Target, translation initiation factor 1A from the TACK group: MSKRKEDREEVERSLDAEMEELLPADELEIFGRVLEPLGKGHFRVECIDNLIRICRVRGKLRGRRAWIKRGDIVLISLWPFQRTKGDIVVRYDRQQVEWLIEKGYIPRDWATLEEG
Starting binder, an antibody Fv with heavy chain (VH) and light chain (VL): VH: QVQLQQSAAELARPGASVKMSCKASGYPFTFYVMHWIKQRPGQGLEWIGYIFPQLGIIEYNQKFRDKTTLTADKSSSTAYMQLSSLTSEDSAVYYCARLGSGDNANDYWGQGTLVTVSA VL: QAVVTQESALTTSPGETVTLTCRSSTGALDDDVIANWVQEKPDHLFTGLIGGTSNRLPGVPARFSGSLIGDKAALTITGAQTEDEAIYFCALISVDNTVFGGGTKLTVL

In silico complex, binder last:
């Protein structure tokens, strides 16, 4: 195996390990695509079940809510007693989004292919 | 290309149960909710409920909660609806439908399954 | 329980612009509610027109558009044609509930 192929396979194993902690932990976590900000840290999110939820940022992302924009792929933690609402707990970067698509977690037409 | 193929018409007696199917093709079945809708002759549309196959999430219209059971088989891309304790008010055409949301505007309707309840 | 109200009937002529409305008894539509529009033609032929309140479905003629007008969802047909004679239903869709309106019979004379 060439050195380039070994390096690529090691990066892929590292991404696989990283993503295991970023996947839905149970049925209260669901993938979403941000449609638009609503103000005050709230966002309209289209979830993978094709339903709309109003979500707020949580934890570390509260200080970074201005970085969440239309087209971002996120992980939503649904409120246990109000499934119309949820918390954004992960924002996936471009490499992570491609990983999710390649593994079949989200459909390809969901991805925003914005190139910096 | 997308197709929702529903099972054949049912003739049943009061008190019986019927189970109808809706087979989806041409799209990733598990990623979308499947709605069920009732239309009695000369009437508008009544929403019965939906099922989200990927996570097994089900929501019912309260009116139909004790009347209906929704299930799905992910391996065959087929949604099912069972109606129990049939009465003449259950005589209707029943549709499965995928309804669009947000930026996903694709809607698809099955052709309907006629249920006739007669003594 | 929310009731969704539509005009029972509207009459228009070929080439005219007509707007159908869809109102919830609870008032303004919440941010997690979308409006879909579906056309019914004879023999229970249902064709989706608008999803996500304003997104025209693939293959739907450009004369159909969806929007919000005040507290109502609206379907506008710009330049109505005789084949647009049909019954039009709106559906207000949320995670917990979906409610169909009673339908608007559109006559194009």
């Amino acid at each position: 195996m060439s050195k380039r192929k070994e390096d690529r396979e090691e990066v892929e194993r590292s991404l696989d390990a990283e993503m295991e902690e970023l996947l839905p932990a149970d049925e209260l976590e669901i993938f979403g695509r941000v449609l638009e900000p609503l103000g005050k840290g709230h966002f309209r999110v289209e979830c993978i079940d094709n339903l709309i939820r109003i979500c707020r940022v949580r934890g570390k992302l509260r200080g970074r809510r201005a970085w969440i924009k239309r087209g971002d792929i996120v992980l939503i933690s649904l409120w246990p007693f109000q499934r119309t609402k949820g918390d954004i707990v992960v924002r996936y970067d471009r490499q992570q989004v491609e990983w999710l698509i390649e593994k079949g977690y989200i459909p390809r037409d969901w991805a925003t292919l914005e190139e910096g | 290309q997308v197709q929702l193929q529903q099972s054949a018409a049912e003739l049943a007696r009061p008190g019986a149960s019927v189970k109808m199917s809706c087979k989806a093709s041409g799209y990733p079945f598990t990623f979308y909710v499947m709605h069920w809708i009732k239309q009695r002759p000369g009437q508008g549309l009544e929403w019965i409920g939906y099922i989200f196959p990927q996570l097994g999430i089900i929501e019912y219209n309260q009116k139909f909660r004790d009347k209906t059971t929704l299930t799905a088989d992910k391996s065959s891309s087929t949604a099912y609806m069972q109606l129990s304790s049939l009465t003449s008010e259950d005589s209707a055409v029943y549709y499965c439908a995928r309804l669009g949301s947000g930026d996903n505007a694709n809607d698809y309707w099955g052709q309907g399954t006629l249920v006739t309840v007669s003594a | 329980q929310a009731v969704v109200t539509q005009e029972s009937a509207l009459t228009t002529s070929p080439g005219e612009t007509v707007t159908l409305t869809c109102r919830s008894s609870t008032g303004a539509l919440d941010d997690d509610v979308i409006a879909n529009w579906v056309q019914e033609k004879p023999d229970h032929l249902f064709t989706g027109l608008i999803g996500g309140t304003s997104n025209r479905l693939p293959g739907v003629p450009a004369r159909f558009s969806g929007s919000l007008i005040g507290d109502k969802a609206a379907l506008t047909i710009t330049g109505a044609q005789t084949e647009d004679e049909a019954i039009y239903f709106c559906a207000l869709i949320s995670v917990d509930n979906t409610v169909f309106g009673g339908g608007t019979k559109l006559t194009v004379l």

Every structure and every outcome below is computed; nothing is measured in a lab. Binder residues carry the prefix H: or L:, residues without a prefix belong to the target, and numbers simply count along each chain.

The site is a strand surface edged by loops. Nonpolar side chains (I30, L35, L38, L51, I52, I54) lie among charged ones (R33, R44, E46, R83), beside a loop at G104 to P107 and a short helix with D109 and W110. In the starting model, H:F31 sits against I48, Y105, I106 and P107, while H:V33 and H:Y50 cover L51. H:E59 pairs with R83, H:D103 with R70, and L:D31 with R44. H:S101 hydrogen-bonds to the backbone of N50, and L:V95 rests among L51, R53, R83 and T84. This starting design is the first incumbent, the design each mutant must beat.

Q: What happens when L:D31Q, in CDR-L1, is combined with H:G100T, in CDR-H3?

A: Predicted binding is greatly reduced, and the incumbent stays. L:D31 forms a salt bridge with R44, adds a backbone hydrogen bond to it, and touches L38 and I54. With the substitutions, the model no longer settles on a binding pose. Glutamine lacks the negative charge that suits R44, a likely but unproven cause. H:G100 has no steady contact to lose, yet its substitution cannot be cleared.

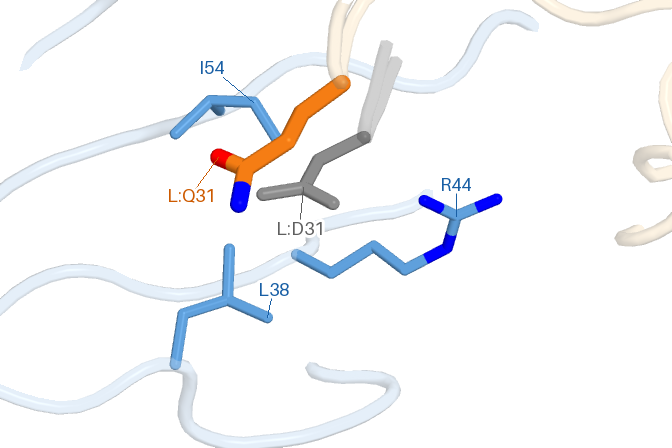
L:D31Q near target residues L38, R44 and I54, with the old side chain gray, the new one orange and the target's residues blue. Dashes in these pictures mark polar contacts in a single prediction; only those that persist from model to model count as bonds in the text.

Q: Suppose L:31 keeps its charge but grows longer, as L:D31E, while H:S101G removes a side chain from CDR-H3. How does this mutant compare?

A: Predicted binding is essentially unchanged, so neither substitution is carried forward. L:E31 still touches L38 and I54 and keeps its backbone hydrogen bond to R44, though the salt bridge is no longer seen. H:G101 loses the serine's hydrogen bond to the backbone of N50 and only grazes N50 and E46. Keeping an acid near R44 may help to hold the light-chain contact in place.

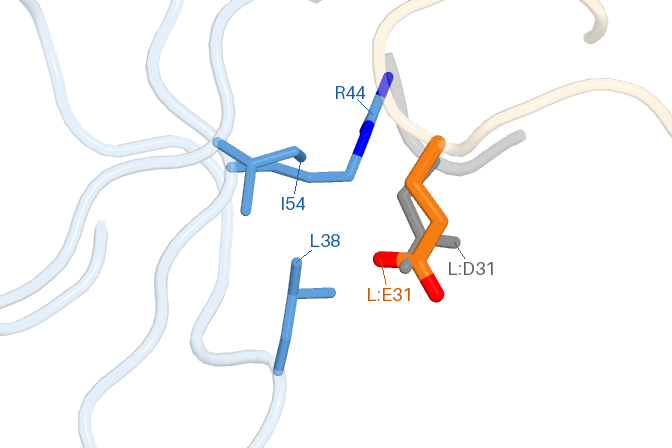
L:D31E near target residues L38, R44 and I54.

Q: Can nonpolar side chains replace charged ones? This mutant joins H:D103M in CDR-H3, L:D32V in CDR-L1 and H:V33L in CDR-H1.

A: The combination is predicted neither to strengthen nor to weaken binding appreciably, and the incumbent stays. H:M103 gives up the salt bridge with R70 but lies against R33, E46 and L113, with backbone hydrogen bonds to R33 and E46. L:V32 reaches I52, I54 and T84, where the aspartate met only I54. H:L33 covers the same D49 and L51 as valine. Meanwhile H:S101 loses its hydrogen bond to N50 and L:D31 its contact with I54, so gains and losses may offset each other.

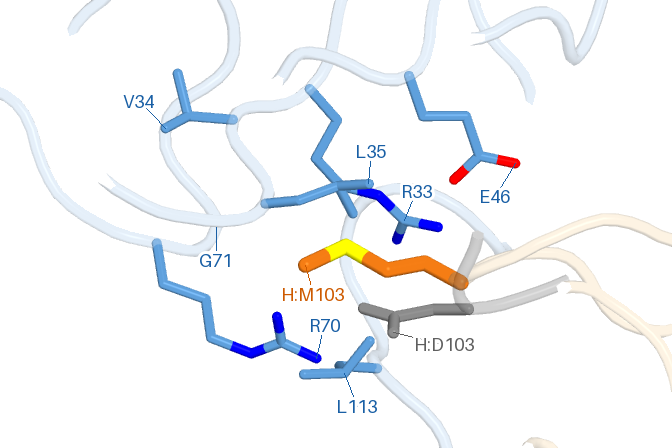
H:D103M near target residues R33, V34, L35, E46, R70, G71 and L113.

Q: Now H:D103M and L:D32V return with H:G102A, and H:33 stays valine. What does the model say?

A: This mutant is computed to be strongly favorable and becomes the incumbent, carrying all three substitutions forward. H:A102 touches I52 and makes a backbone hydrogen bond to E46, where glycine only brushed the surface. H:M103 now spans R33, L35, E46, W110 and L113, and L:V32 meets I54 and T84. L:D96 also gains a salt bridge with R83, though H:Y32 and H:S101 lose contacts with N50. Added nonpolar contact is a reasonable explanation. Since H:102 and H:33 both differ from the previous mutant, alanine alone cannot take the credit.

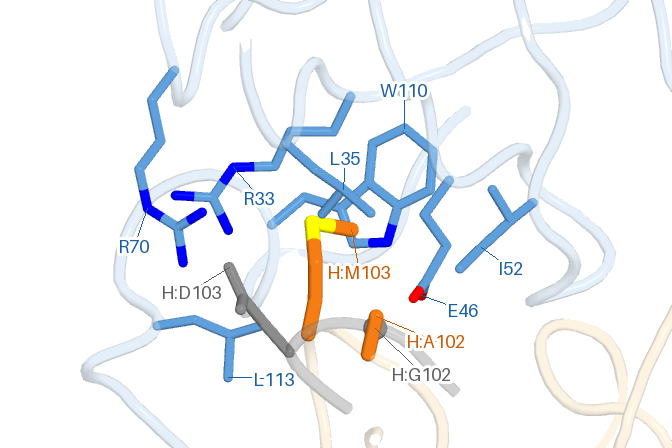
H:D103M and H:G102A near target residues R33, L35, E46, I52, R70, W110 and L113.

Q: H:N104 only grazes D109. What if H:N104Y puts a large aromatic there, alongside L:R56K and L:P58I in CDR-L2?

A: Predicted binding is sharply reduced; the incumbent stays. Taken alone, the tyrosine looks productive, covering L51 and I52 and hydrogen-bonding to the backbone of I52. Its neighbors pay, however: H:V33 loses a backbone hydrogen bond to N50, H:S101 loses its bond to E46, and H:M103 leaves R33. The bulky ring probably disturbs a loop that already fits. The two CDR-L2 positions touch nothing steadily before or after.

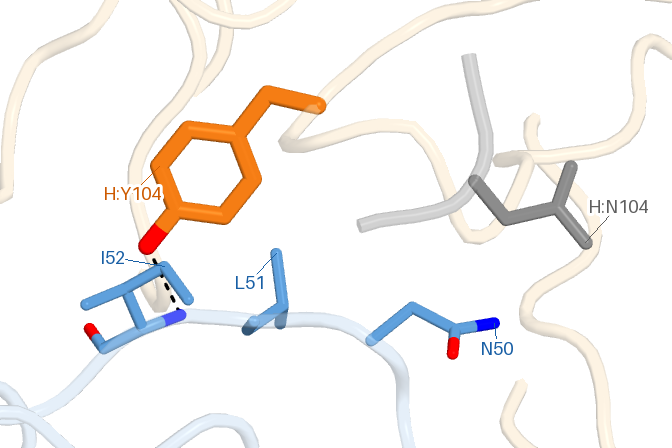
H:N104Y near target residues N50, L51 and I52, with the old binder laid onto the new pose.

Q: How much can one hydroxyl matter? H:F31Y adds it in CDR-H1, together with L:I34V in CDR-L1 and L:N55H in CDR-L2.

A: The set is computed to be highly unfavorable, and the incumbent is kept. H:F31 lies against I48, Y105, I106 and P107, and L:I34 against I52; L:N55 has no steady contact. In the mutant, no dependable pose emerges. Tyrosine's polar group may sit poorly in that largely nonpolar pocket, but the trimmed L:34 side chain could contribute too.

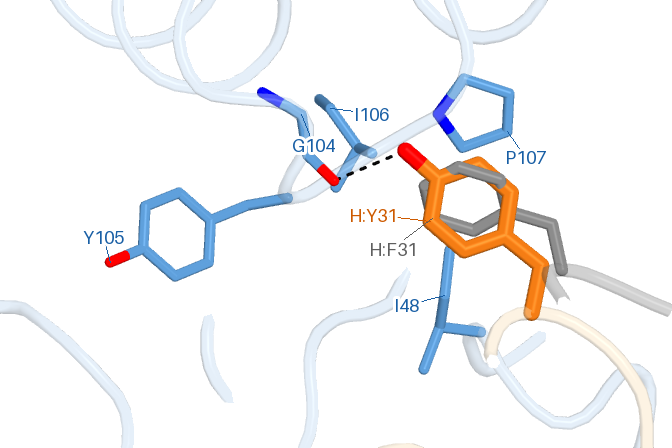
H:F31Y near target residues I48, G104, Y105, I106 and P107.

Q: H:S101G and L:D31E come back, this time with H:M103E. Does the incumbent tolerate them?

A: No: binding is predicted to weaken greatly, and none is kept. H:M103 touches five target residues, whereas H:E103 holds none steadily. Contacts also vanish nearby, including the backbone hydrogen bond from H:A102 to E46 and the salt bridge from L:D96 to R83. H:N104 gains a bond to the backbone of N50, which does not compensate. Because H:S101G and L:D31E are together neutral in the starting design, H:M103E is the main suspect, perhaps because its negative charge lies near E46.

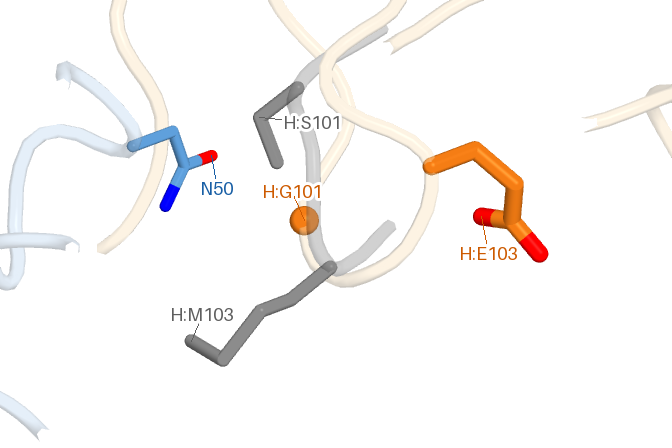
H:M103E and H:S101G near target residue N50, with the old binder laid onto the new pose.

Q: What if L:31 drops its charge altogether, as L:D31L, while H:D107S changes a CDR-H3 residue away from the target?

A: Predicted binding is improved, by a plain margin. Both substitutions join the incumbent. L:L31 touches L38 as well as I54 and retains the backbone hydrogen bond to R44. H:V33 also gains contact with N50, while H:107 touches nothing in either form. Leucine's nonpolar side chain suits L38 and I54, which makes it the likelier contributor, though the pair is not separated.

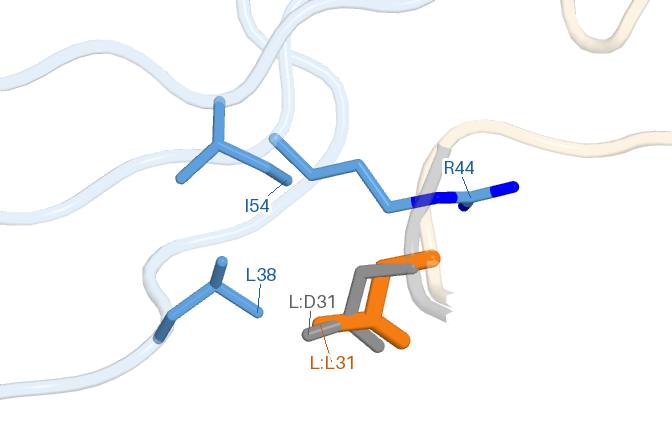
L:D31L near target residues L38, R44 and I54.

Q: Would a larger ring at the edge of CDR-H2 help? H:L55F is joined by L:I34N and L:D96N.

A: The mutant is predicted to weaken binding, and the incumbent stays. H:F55 does make firmer contact with I48 than leucine. On the light chain, L:N34 merely grazes I52, where isoleucine sat snugly, and L:N96 drops its light touch on R83. Polar asparagine is a poorer match for I52, which may outweigh the gain at H:55.

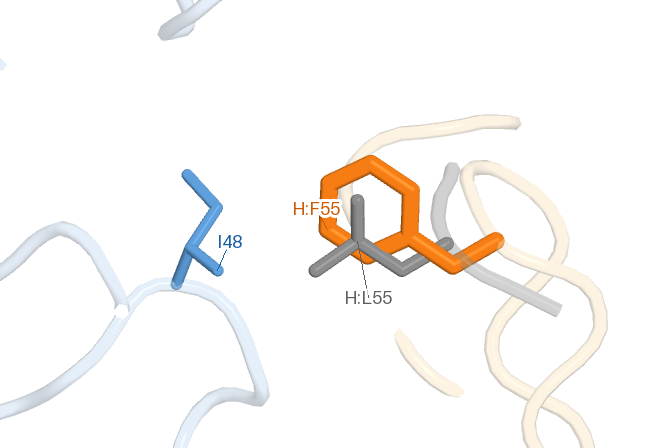
H:L55F near target residue I48.

Q: Three positions change at once: H:Y50F in CDR-H2, and L:L31F and L:I34K in CDR-L1. What follows?

A: Predicted binding falls by a large margin, leaving the incumbent in place. Before the change, H:Y50 covers L51, L:L31 touches L38 and I54, and L:I34 meets I52. Afterwards the model offers no trustworthy pose, so no new contact can be read. A charged lysine beside I52 is a plausible problem, but the other two substitutions are not exonerated.

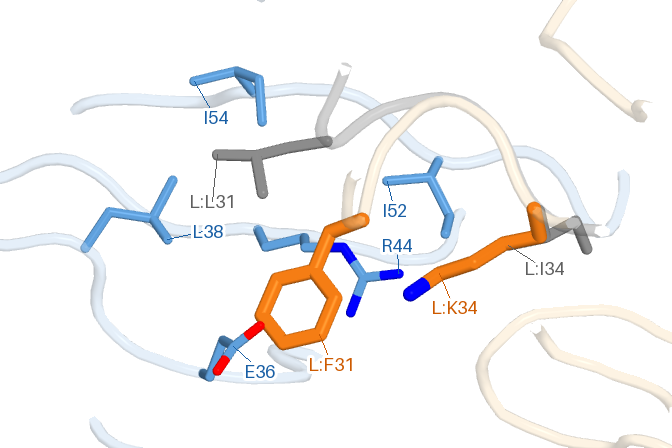
L:L31F and L:I34K near target residues E36, L38, R44, I52 and I54, with the mutant laid onto the earlier pose.

Q: Can the heavy chain manage with smaller side chains? This mutant carries H:F31G, H:V33A and H:F52I.

A: It is computed to be unfavorable, and the incumbent remains. H:G31 only skims I48 and N50, abandoning Y105, I106 and P107. H:A33 keeps the backbone hydrogen bond to N50 but loses its side-chain contacts, and H:I52 holds D49 without I48. H:L55 moves onto I48 and D49, evidently too little to repay the loss. Reduced nonpolar surface is the simplest reading.

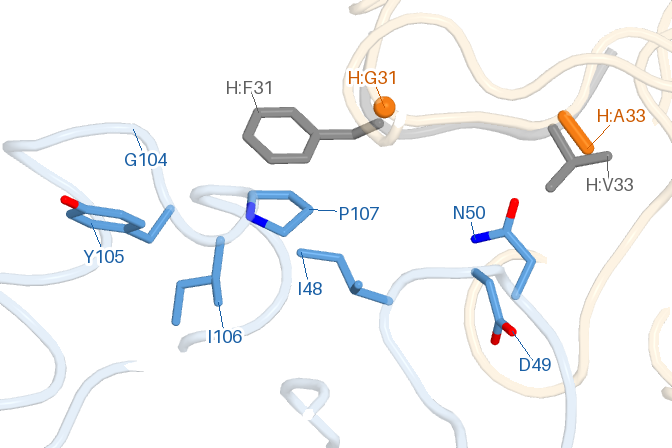
H:F31G and H:V33A near target residues I48, D49, N50, G104, Y105, I106 and P107.

Q: Perhaps H:31 needs only to be nonpolar, not aromatic. H:F31I tests this alongside L:I34E.

A: Binding is predicted to weaken severely, so the incumbent stands. H:I31 still reaches Y105, I106 and P107, losing only I48. L:E34 still touches I52, but now sits close to E46, and like charges repel, which may explain part of the drop. H:V33 also loses its backbone bond to N50, H:A102 its contact with I52, and H:M103 its contact with L113. New contacts from H:Y32 to P107 and H:L55 to I30 do not rescue the mutant.

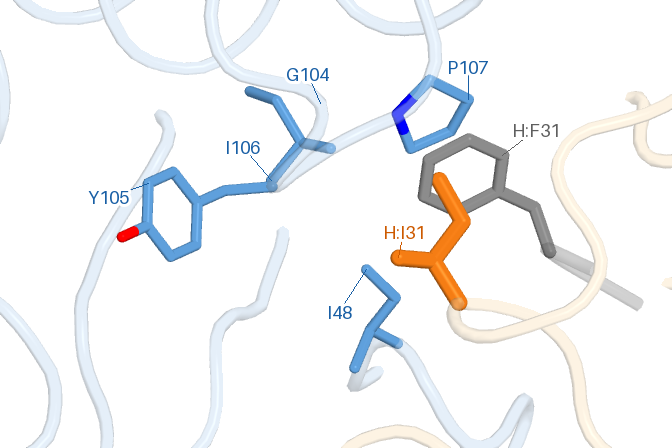
H:F31I near target residues I48, G104, Y105, I106 and P107.

Q: Do more contacts guarantee a better score? H:A102R, H:L55W and H:V33N all add reach or polarity.

A: Here they do not: predicted binding is reduced, and nothing is adopted. H:W55 spreads over I30, target F31 and I48. H:R102 keeps alanine's contacts and adds a salt bridge with E36. H:N33 hydrogen-bonds to the backbone of D49 but no longer covers D49 and N50 as valine did. One visible cost is that H:R102 lies close to R44, another positive charge; whether that decides the result is uncertain.

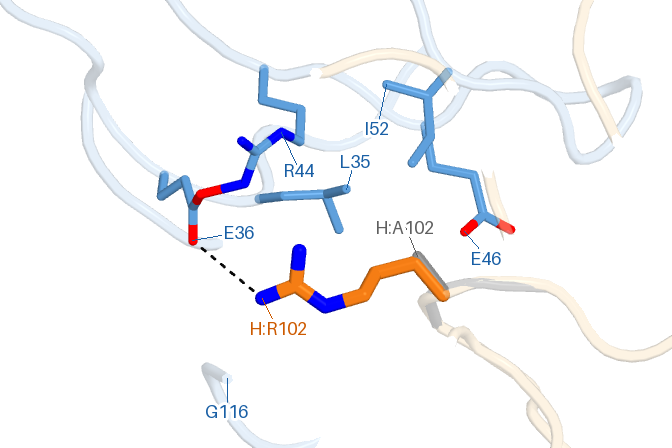
H:A102R near target residues L35, E36, R44, E46, I52 and G116.

Q: What about H:Q54H in CDR-H2, H:S101N in CDR-H3 and an aromatic at L:L31Y?

A: Predicted binding is unchanged to within a small margin, and the incumbent is retained. H:H54 gains contact with Y105 and a hydrogen bond to its backbone. H:N101 still touches N50 and adds E46, but loses serine's hydrogen bond to E46. L:Y31 keeps L38, I54 and the backbone bond to R44, and also lies against R44 itself. The modest exchanges may simply balance.

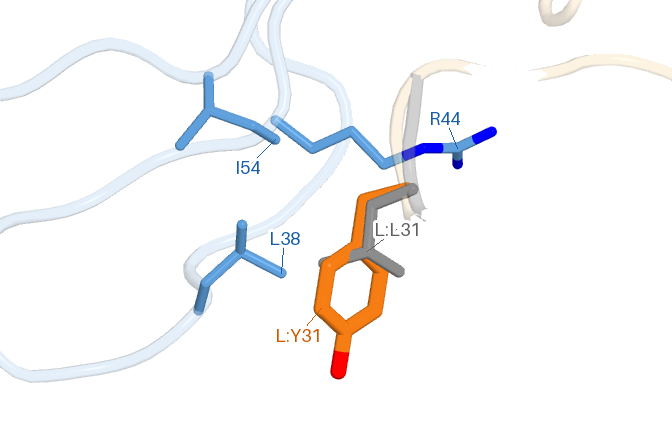
L:L31Y near target residues L38, R44 and I54.

Q: How does the interface respond to H:Y32S, H:S101Q and L:D96Q?

A: The mutant is computed to be deeply unfavorable; the incumbent is untouched. H:Y32 hydrogen-bonds to D109, while H:S32 barely reaches N50. H:Q101 bonds to N50 instead of E46, and L:Q96 loses its slight contact with R83 and T84. H:M103 also leaves W110, and L:V95 drops a backbone bond to R83. The short serine cannot replace tyrosine's reach, one likely contributor among three.

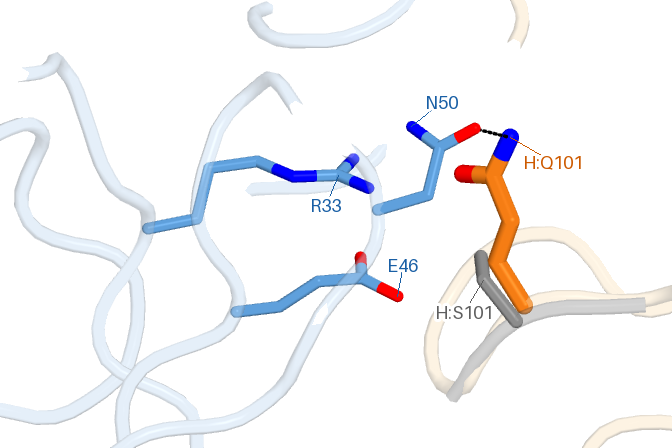
H:S101Q near target residues R33, E46 and N50.

Q: H:V33L returns, now with L:L31E and H:I57T, the latter in CDR-H2 and off the interface. Where does this leave the design?

A: Binding is predicted to strengthen by a plain margin, and all three substitutions enter the incumbent. H:L33 keeps the backbone hydrogen bond to N50 and touches N50 and L51. L:E31 keeps L38 and the backbone bond to R44 but gives up I54. Some contacts disappear: H:Y32 to D109, H:A102 to L35, and L:I34 to I52. Leucine's larger nonpolar side chain may suit L51, but the contacts do not fully explain the gain or say which substitution supplies it.

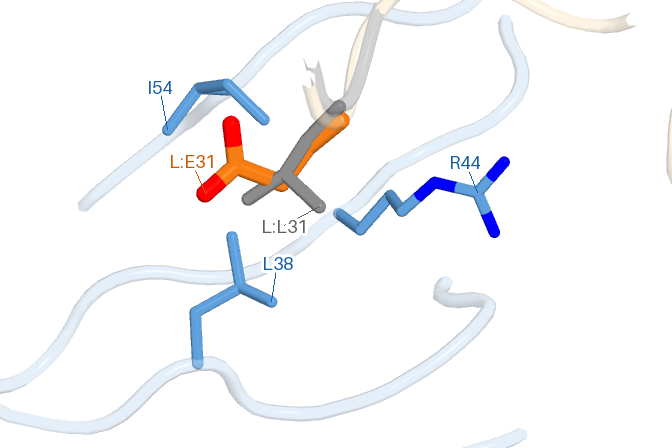
L:L31E near target residues L38, R44 and I54.

Q: What if H:L33V and L:V32D restore two starting residues while H:M103E brings back a negative charge?

A: Predicted binding is reduced, and the incumbent holds. H:E103 recovers a salt bridge with R70 and keeps L35, L113 and the backbone bond to E46, but loses R33, E46 and W110 as packing partners. H:V33 moves from N50 and L51 to D49, L:D32 no longer touches T84, and L:D96 loses its salt bridge with R83. The charge pair with R70 seems not to repay the lost methionine contact, though three changes share the result.

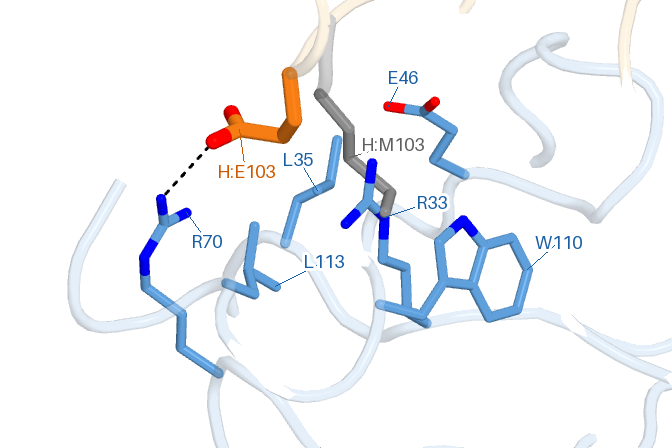
H:M103E near target residues R33, L35, E46, R70, W110 and L113.

The overall best is therefore the incumbent carrying H:V33L, H:I57T, H:G102A, H:D103M, H:D107S, L:D31E and L:D32V relative to the start. Its predicted binding is far better than the starting design's, and its modelled interface is confident.

Best design, heavy and light chains: VH: QVQLQQSAAELARPGASVKMSCKASGYPFTFYLMHWIKQRPGQGLEWIGYIFPQLGTIEYNQKFRDKTTLTADKSSSTAYMQLSSLTSEDSAVYYCARLGSAMNANSYWGQGTLVTVSA VL: QAVVTQESALTTSPGETVTLTCRSSTGALDEVVIANWVQEKPDHLFTGLIGGTSNRLPGVPARFSGSLIGDKAALTITGAQTEDEAIYFCALISVDNTVFGGGTKLTVL

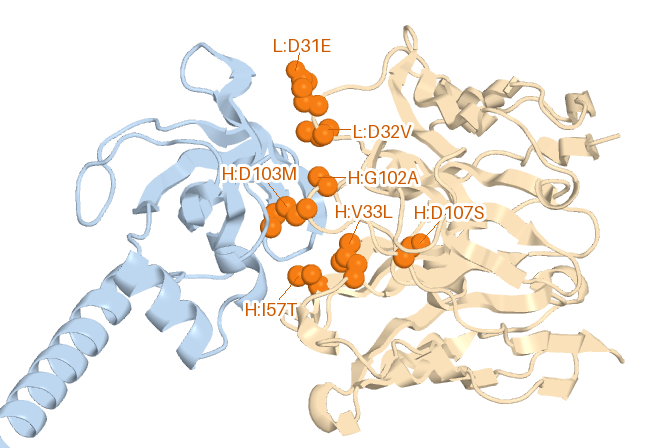
The whole complex, with the target pale blue, the binder pale orange and the side chains that differ from the start shown as orange spheres.

What does this target want from a binder? The predictions favor a mostly nonpolar core with charges placed at its edges. At H:103, methionine across R33, L35, E46, W110 and L113 appears in the strongest designs, and both mutants with glutamate there fall back. Small H:A102 fits beside it. At H:31, phenylalanine against I48 and the Y105 to P107 loop is the safest choice, since tyrosine, glycine and isoleucine all appear in losing sets. H:33 favors valine or leucine near N50 and L51, and L:32 favors valine near I54 and T84.

L:31 is more flexible: aspartate, glutamate, leucine and tyrosine all occur in competitive designs, beside both L38 and R44. L:34 is best left as isoleucine, because every set that changes it loses. Acids at H:59 and L:96 can pair with R83, although H:59 is never varied. The predictions advise against crowding H:104 with tyrosine, and against placing like charges near E46 or R44. Extra contacts, as with H:W55, are no promise of stronger predicted binding. Most substitutions arrive in groups, so these preferences are leads to test singly, not settled rules.